# Mutations in a nanobody against a bilaterian kinase-domain protein

The target was a protein kinase domain-containing protein from Bilateria, of which the sequence shown may be only a part. The site combined a helical surface with adjoining loops and offered both nonpolar and charged side chains.

Target sequence: MINEGKWTAPEAANYNRFTTKSDVWSFGILLTEITTYGRTPYPGMTNAEVLQQVDAGYRMPCPPVCPLELYEIMCQCWKADPEKRPTFETLQWKLEDLFNLDVSDYREAGSS

Starting nanobody (VHH): QVQLVESGGGLVQAGGSLKVSCAASGRTSHIAYMAWFRQAPGKEREFVSGINLLGDTYYADSVKGRFTISRDNTKNTVSLQMDSLKPEDTAVYYCAASRTYYDGPFKESDLGYWGQGTQVTVSS

Predicted structure:
């Protein structure tokens, strides 16, 4: 395991349960990096704080300008129960649908 | 940037039912969780119910089986159907929202948007 704290599913970090579903969790984290141009996940938090907060139910908020539909995919990857996370096949279909629907390229007009 | 307006509060007899609603307006595309809290006089504000972006629902133990949270098709309005009301349910009910997704009951300290509240009074 290289830098496992912020990318690692809670069941993998707490109980060494590394599965395809724990990889799905990490894919969700990767999506936040892509949509933030490489920003480190959970900014300002230590690995220990992240694990504690994630165990309690915390998840990262929607990145700026990230479409809601993509954020919903991230949140599905972060279900606490690994069996409720999508498979990678399902993720492929969801992402293909997102691109094919030509979902909005909206940018927020500054914050209010 | 997000305004929350509660409605539907009032006076009801014990054993009765009441529905409160919360409408969000403004920049609602970032809301990932909406919740109801309540505060009785002299008590701390407490979590009642929540619904997250994915539609999962959460309830405080004191209201399970009696209260039902729901959300409309636009995801901008949440409602709380309150059945079998007791005098202990008397409180100001606050709608709250967060841009943070939670897989569980929401922590009050992480909620960024609050309504002004609606009074629910249950008479014996």
């Amino acid at each position: 395991m290289i830098n496992e704290g912020k990318w690692t599913a809670p069941e993998a970090a707490n109980y060494n349960r590394f599965t395809t579903k724990s990889d799905v969790w990490s894919f969700g984290i990767l999506l936040t990096e892509i949509t933030t141009y490489g920003r480190t996940p959970y900014p300002g938090m230590t690995n220990a704080e992240v694990l504690q907060q994630v165990d309690a139910g915390y998840r990262m908020p929607c990145p700026p300008v990230c479409p809601l539909e993509l954020y919903e995919i991230m949140c599905q990857c972060w279900k606490a129960d690994p069996e409720k996370r999508p498979t990678f096949e399902t993720l492929q279909w969801k992402l293909e649908d997102l691109f094919n629907l030509d979902v909005s390229d909206y940018r927020e007009a500054g914050s209010s | 940037q997000v305004q929350l307006v509660e409605s539907g509060g009032g006076l009801v007899q014990a054993g009765g039912s009441l529905k409160v609603s919360c409408a969000a307006s403004g920049r609602t595309s970032h809301i990932a969780y909406m919740a109801w809290f309540r505060q009785a006089p002299g008590k701390e504000r407490e979590f009642v119910s929540g619904i997250n972006l994915l539609g999962d629902t959460y309830y405080a133990d004191s209201v399970k089986g009696r209260f039902t949270i729901s959300r409309d098709n636009t995801k901008n309005t949440v409602s709380l159907q309150m059945d079998s009301l007791k005098p202990e349910d008397t409180a100001v009910y606050y709608c709250a929202a967060s841009r943070t997704y939670y897989d569980g009951p929401f922590k009050e300290s992480d909620l960024g948007y609050w309504g002004q509240g609606t009074q629910v009074t249950v008479s014996s």

All structures and binding effects described here were computed, not measured. Residues are numbered sequentially along each chain, without an antibody numbering scheme. Each step mutated the nanobody and was compared with the running best.

## Step 1: T to E at position 100

Changing T to E at position 100 in CDR3 was predicted to leave binding about the same. Both side chains packed against target Y58, and the added charge found no new partner. The starting design remained the running best.

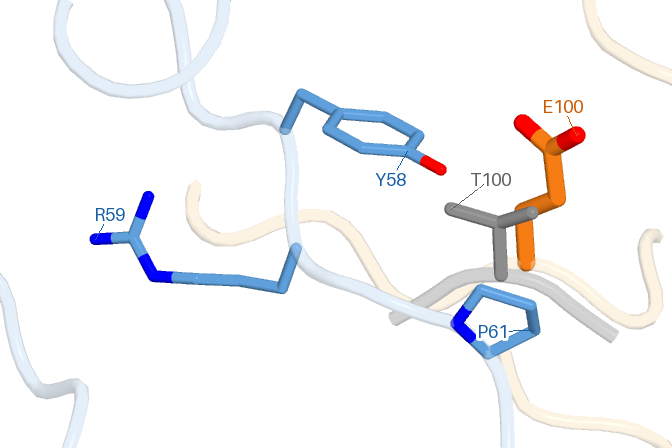
T to E at position 100 near target Y58, R59 and P61, with the old side chain gray, the new one orange and target residues blue. The close-ups each come from a single predicted structure, whose polar contacts are dashed; the text counts only contacts that most of the models share.

## Step 2: Y to N at position 102

With Y to N at position 102 in CDR3, the nanobody was predicted to bind worse. The tyrosine had rested against target G57 and Y58, whereas the variant could not be placed reliably. Small, polar asparagine probably could not replace the ring's broad packing surface.

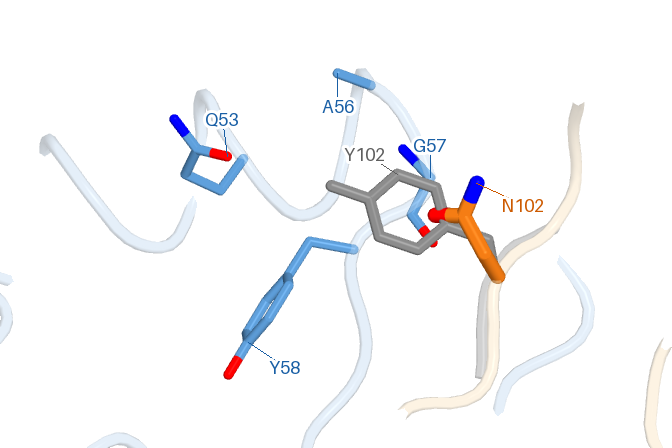
Y to N at position 102, with target Q53, A56, G57 and Y58.

## Step 3: K to F at position 107

K to F at position 107 in CDR3 made no appreciable difference to predicted binding. The lysine only grazed target Q53 and A56, and the phenylalanine made no lasting contact, so the mutation was not kept.

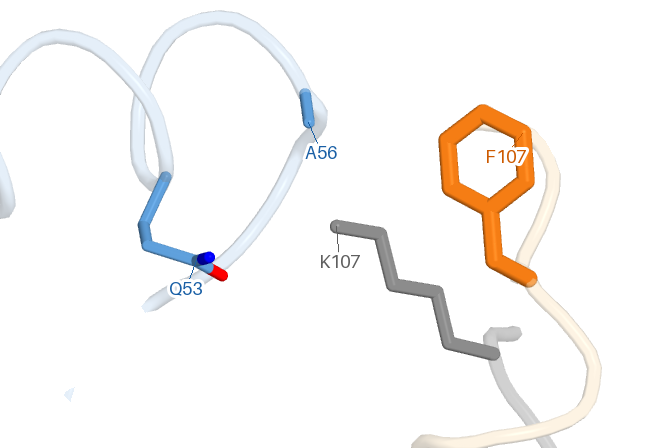
K to F at position 107, with target Q53 and A56.

## Step 4: D to N at position 110

D to N at position 110 in CDR3 was predicted to improve binding and gave a new running best. Neither residue touched the target consistently, so the contacts did not explain the gain. Removing a negative charge may have affected the loop's conformation or the overall electrostatics.

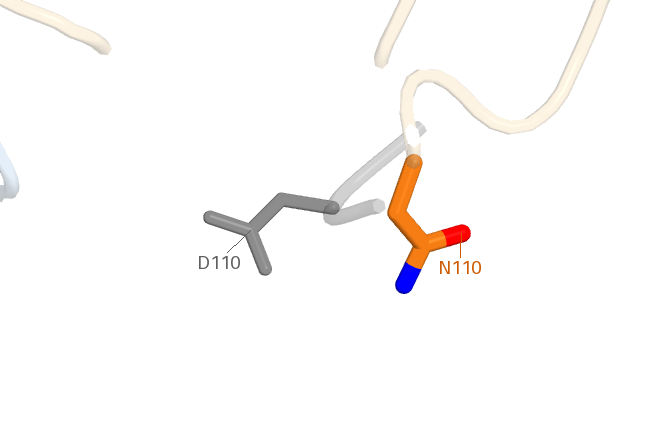
D to N at position 110, with no target residue close enough to draw.

## Step 5: L to I at position 54

Replacing L with I at position 54 in CDR2 was predicted to impair binding. Leucine had packed against E72, C75 and Q76 on a target helix, while the variant's placement was uncertain. Isoleucine is the same size but branches nearer the backbone, which suggested that shape mattered here.

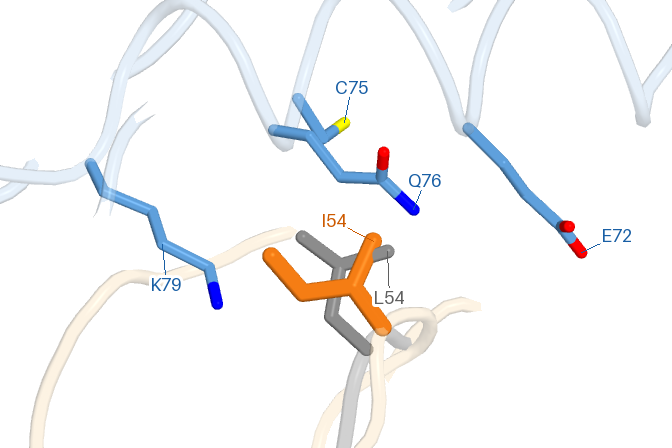
L to I at position 54, with target E72, C75, Q76 and K79.

## Step 6: D to W at position 56

After D to W at position 56 in CDR2, the nanobody was predicted to bind far worse. The aspartate had formed a salt bridge with target K79, which bulky, neutral tryptophan cannot make. No dependable binding geometry emerged, and lost charge and added bulk could both have contributed.

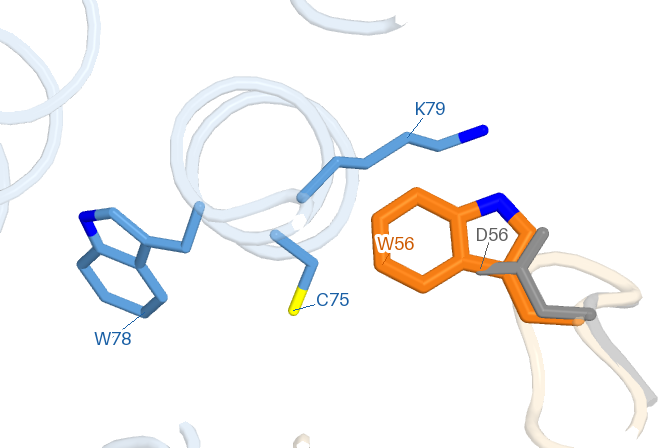
D to W at position 56, laid onto the earlier design's pose, with target C75, W78 and K79.

## Step 7: L to M at position 53 and D to N at position 56

Together, L to M at position 53 and D to N at position 56, both in CDR2, were predicted to impair binding severely. Nanobody L53 had packed against target L68, Y71 and E72, and D56 had paired with target K79. The variant had no reliable placement. Losing the charge at 56 would fit step 6, but the more flexible methionine could also have been responsible.

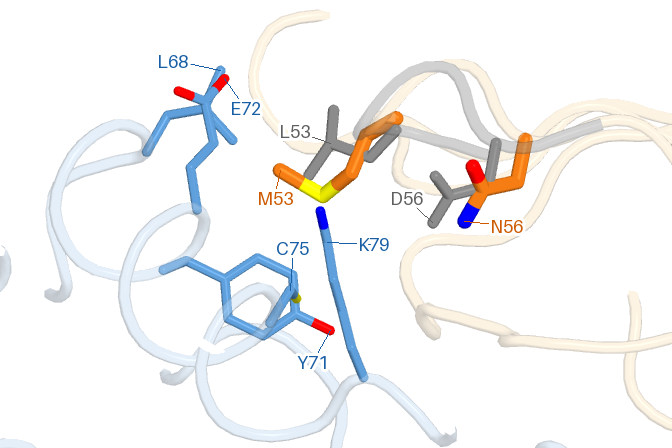
L to M at position 53 and D to N at position 56, with target L68, Y71, E72, C75 and K79.

## Step 8: Y to K at position 101

Y to K at position 101 in CDR3 was predicted to impair binding greatly. The tyrosine had packed against target R59, Y71 and C75, with a backbone-to-backbone hydrogen bond to R59. Lysine, whose contacts could not be established, lacks the flat ring and would probably bring a positive charge close to that arginine.

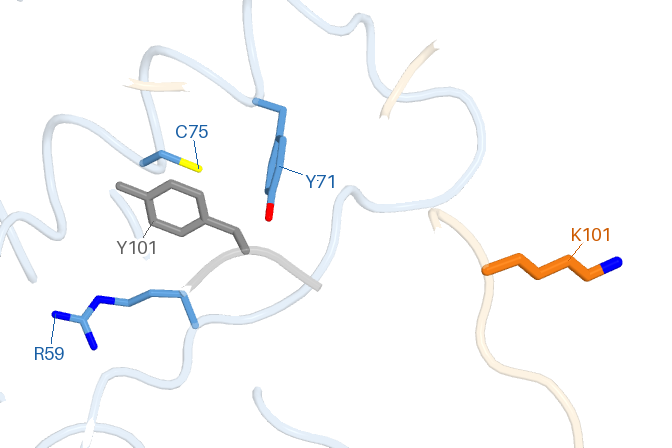
Y to K at position 101, laid onto the earlier design's pose, with target R59, Y71 and C75.

## Step 9: L to H at position 54 and D to Y at position 103

The design combining L to H at position 54 in CDR2 with D to Y at position 103 in CDR3 was predicted to bind much worse. Nanobody D103 had formed a salt bridge with target R59, a hydrogen bond to the backbone of A80 and a backbone-to-backbone bond with G57. Tyrosine removed that charge, while histidine put a polar ring where leucine had met the helix. The resulting complex was uncertain, and the two effects could not be separated.

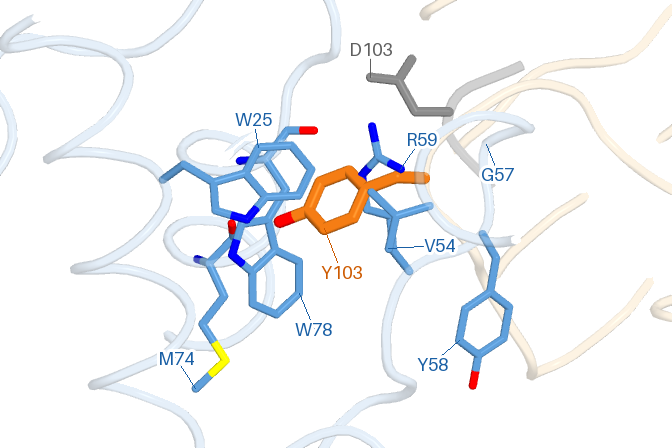
D to Y at position 103, laid onto the earlier design's pose, with target residues including G57, Y58, R59 and W78.

## Step 10: L to R at position 54

L to R at position 54 was predicted to make binding far worse. Arginine might in principle pair with target E72, but the variant found no convincing orientation. A long, charged side chain probably could not reproduce leucine's compact packing against E72, C75 and Q76.

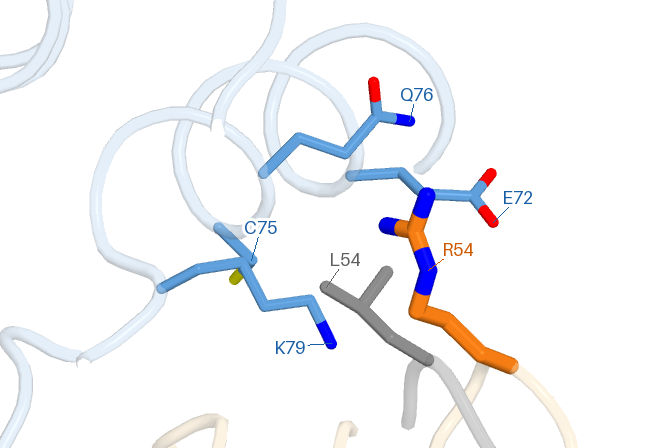
L to R at position 54, with target E72, C75, Q76 and K79.

## Step 11: A to K at position 32

A to K at position 32 in CDR1 was predicted to improve binding and was carried forward. Alanine had made no regular contact, whereas lysine reached target L68 and Y71, plausibly packing through its hydrocarbon stem.

CDR3 contacts shifted too. Nanobody Y102 gained packing against target A56 and a hydrogen bond to its backbone, while nanobody T100 lost contact with target Y58 and Y101 lost its backbone bond to target R59. The benefit may have come from this wider adjustment as well as from the lysine itself.

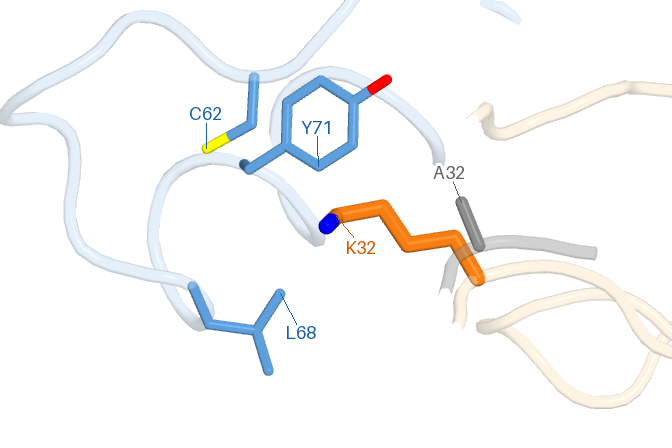
A to K at position 32, with target C62, L68 and Y71.

## Step 12: L to M at position 111

The variant with L to M at position 111 in CDR3 was predicted to bind worse. Neither side chain had a stable contact with the target, leaving the loss unexplained. Leucine may have helped support the loop from within.

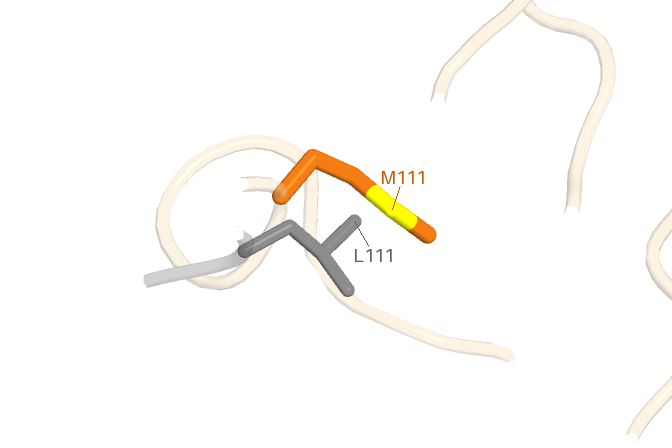
L to M at position 111, with no target residue close enough to draw.

## Step 13: L to V at position 54

L to V at position 54 was predicted to impair binding sharply. Leucine's contacts with target E72, C75 and Q76 gave way to an uncertain arrangement. Valine branches like isoleucine but is shorter, so this position seemed to need both leucine's reach and its shape.

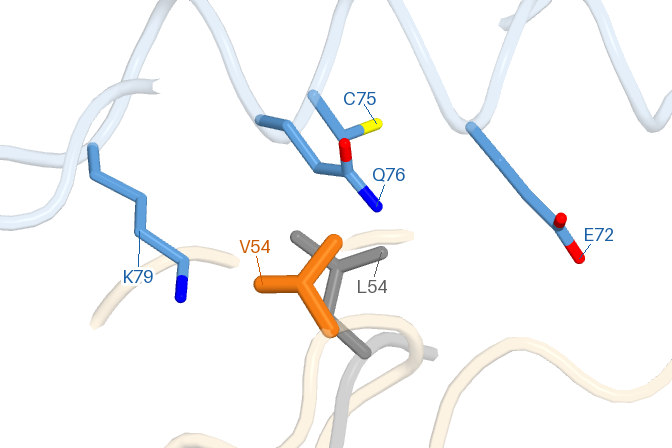
L to V at position 54, with target E72, C75, Q76 and K79.

## Step 14: Y to W at position 101

With Y to W at position 101, the nanobody was predicted to bind much worse and could not be positioned with confidence. Aromatic character alone was apparently insufficient. The larger ring system may not have fitted among target R59, Y71 and C75, and it lacks tyrosine's hydroxyl.

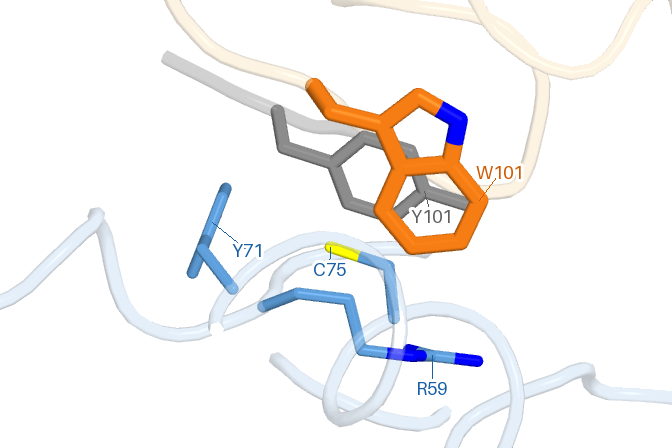
Y to W at position 101, with target R59, Y71 and C75.

## Step 15: Y to F at position 58 and K to P at position 107

Y to F at nanobody position 58 in CDR2 and K to P at position 107 in CDR3 were jointly predicted to improve binding, and both entered the running best. Neither position held a persistent target contact before or after, and nanobody L53 lost its packing against target L68, so the contacts did not account for the gain. Proline may have stiffened CDR3, or removing the tyrosine hydroxyl may have helped, but neither mutation was tried alone.

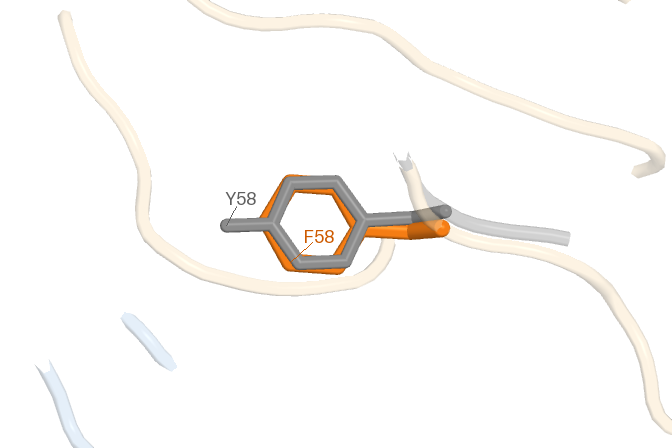
Y to F at nanobody position 58, with no target residue close enough to draw.

## Step 16: Y to P at position 101

Y to P at position 101 was predicted to impair binding severely. Proline removed the aromatic ring that had packed against target R59, Y71 and C75, and it restricts the backbone. As with lysine and tryptophan, no trustworthy complex emerged, suggesting a specific need for tyrosine's fit.

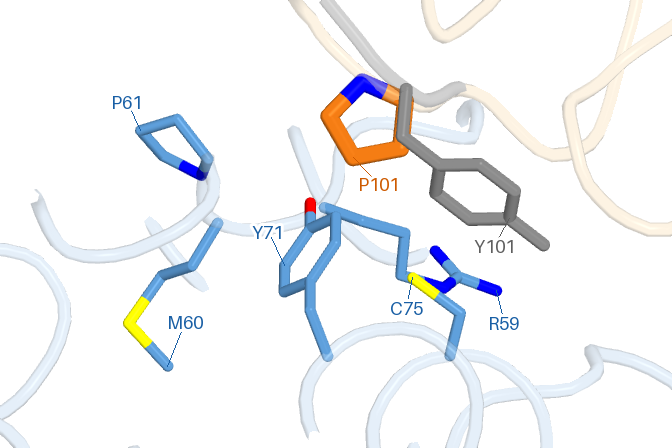
Y to P at position 101, with target R59, M60, P61, Y71 and C75.

## The final design

The overall best came from step 15 and carried A to K at position 32, Y to F at position 58, K to P at position 107 and D to N at position 110. It was predicted to bind far better than the start, with a confidently modelled interface.

Final sequence: QVQLVESGGGLVQAGGSLKVSCAASGRTSHIKYMAWFRQAPGKEREFVSGINLLGDTFYADSVKGRFTISRDNTKNTVSLQMDSLKPEDTAVYYCAASRTYYDGPFPESNLGYWGQGTQVTVSS

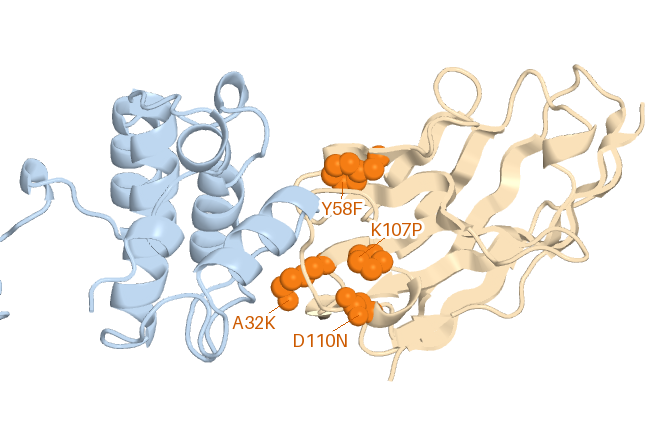
The final complex, with the target pale blue, the nanobody pale orange and side chains that differ from the start shown as orange spheres.

## What this target wants from a binder

On the target's helical surface, the predictions favored leucine at nanobody position 54 against E72, C75 and Q76, tyrosine at 101 among R59, Y71 and C75, and lysine at 32 reaching Y71. Along the neighboring stretch, they favored tyrosine at 102 over A56, G57 and Y58.

The best model also retained nanobody D56 paired with target K79, D103 paired with target R59, and L53 against target Y71 and E72. Acidic side chains appeared to suit 56 and 103, although positions 53 and 103 were only changed alongside other mutations.

The predictions argued against neutralizing those aspartates, losing the ring at 102, or replacing L54 or Y101 even with similar residues. They favored preserving this core and exploring its margins, one position at a time where possible, since changes without direct target contact could either improve or impair predicted binding.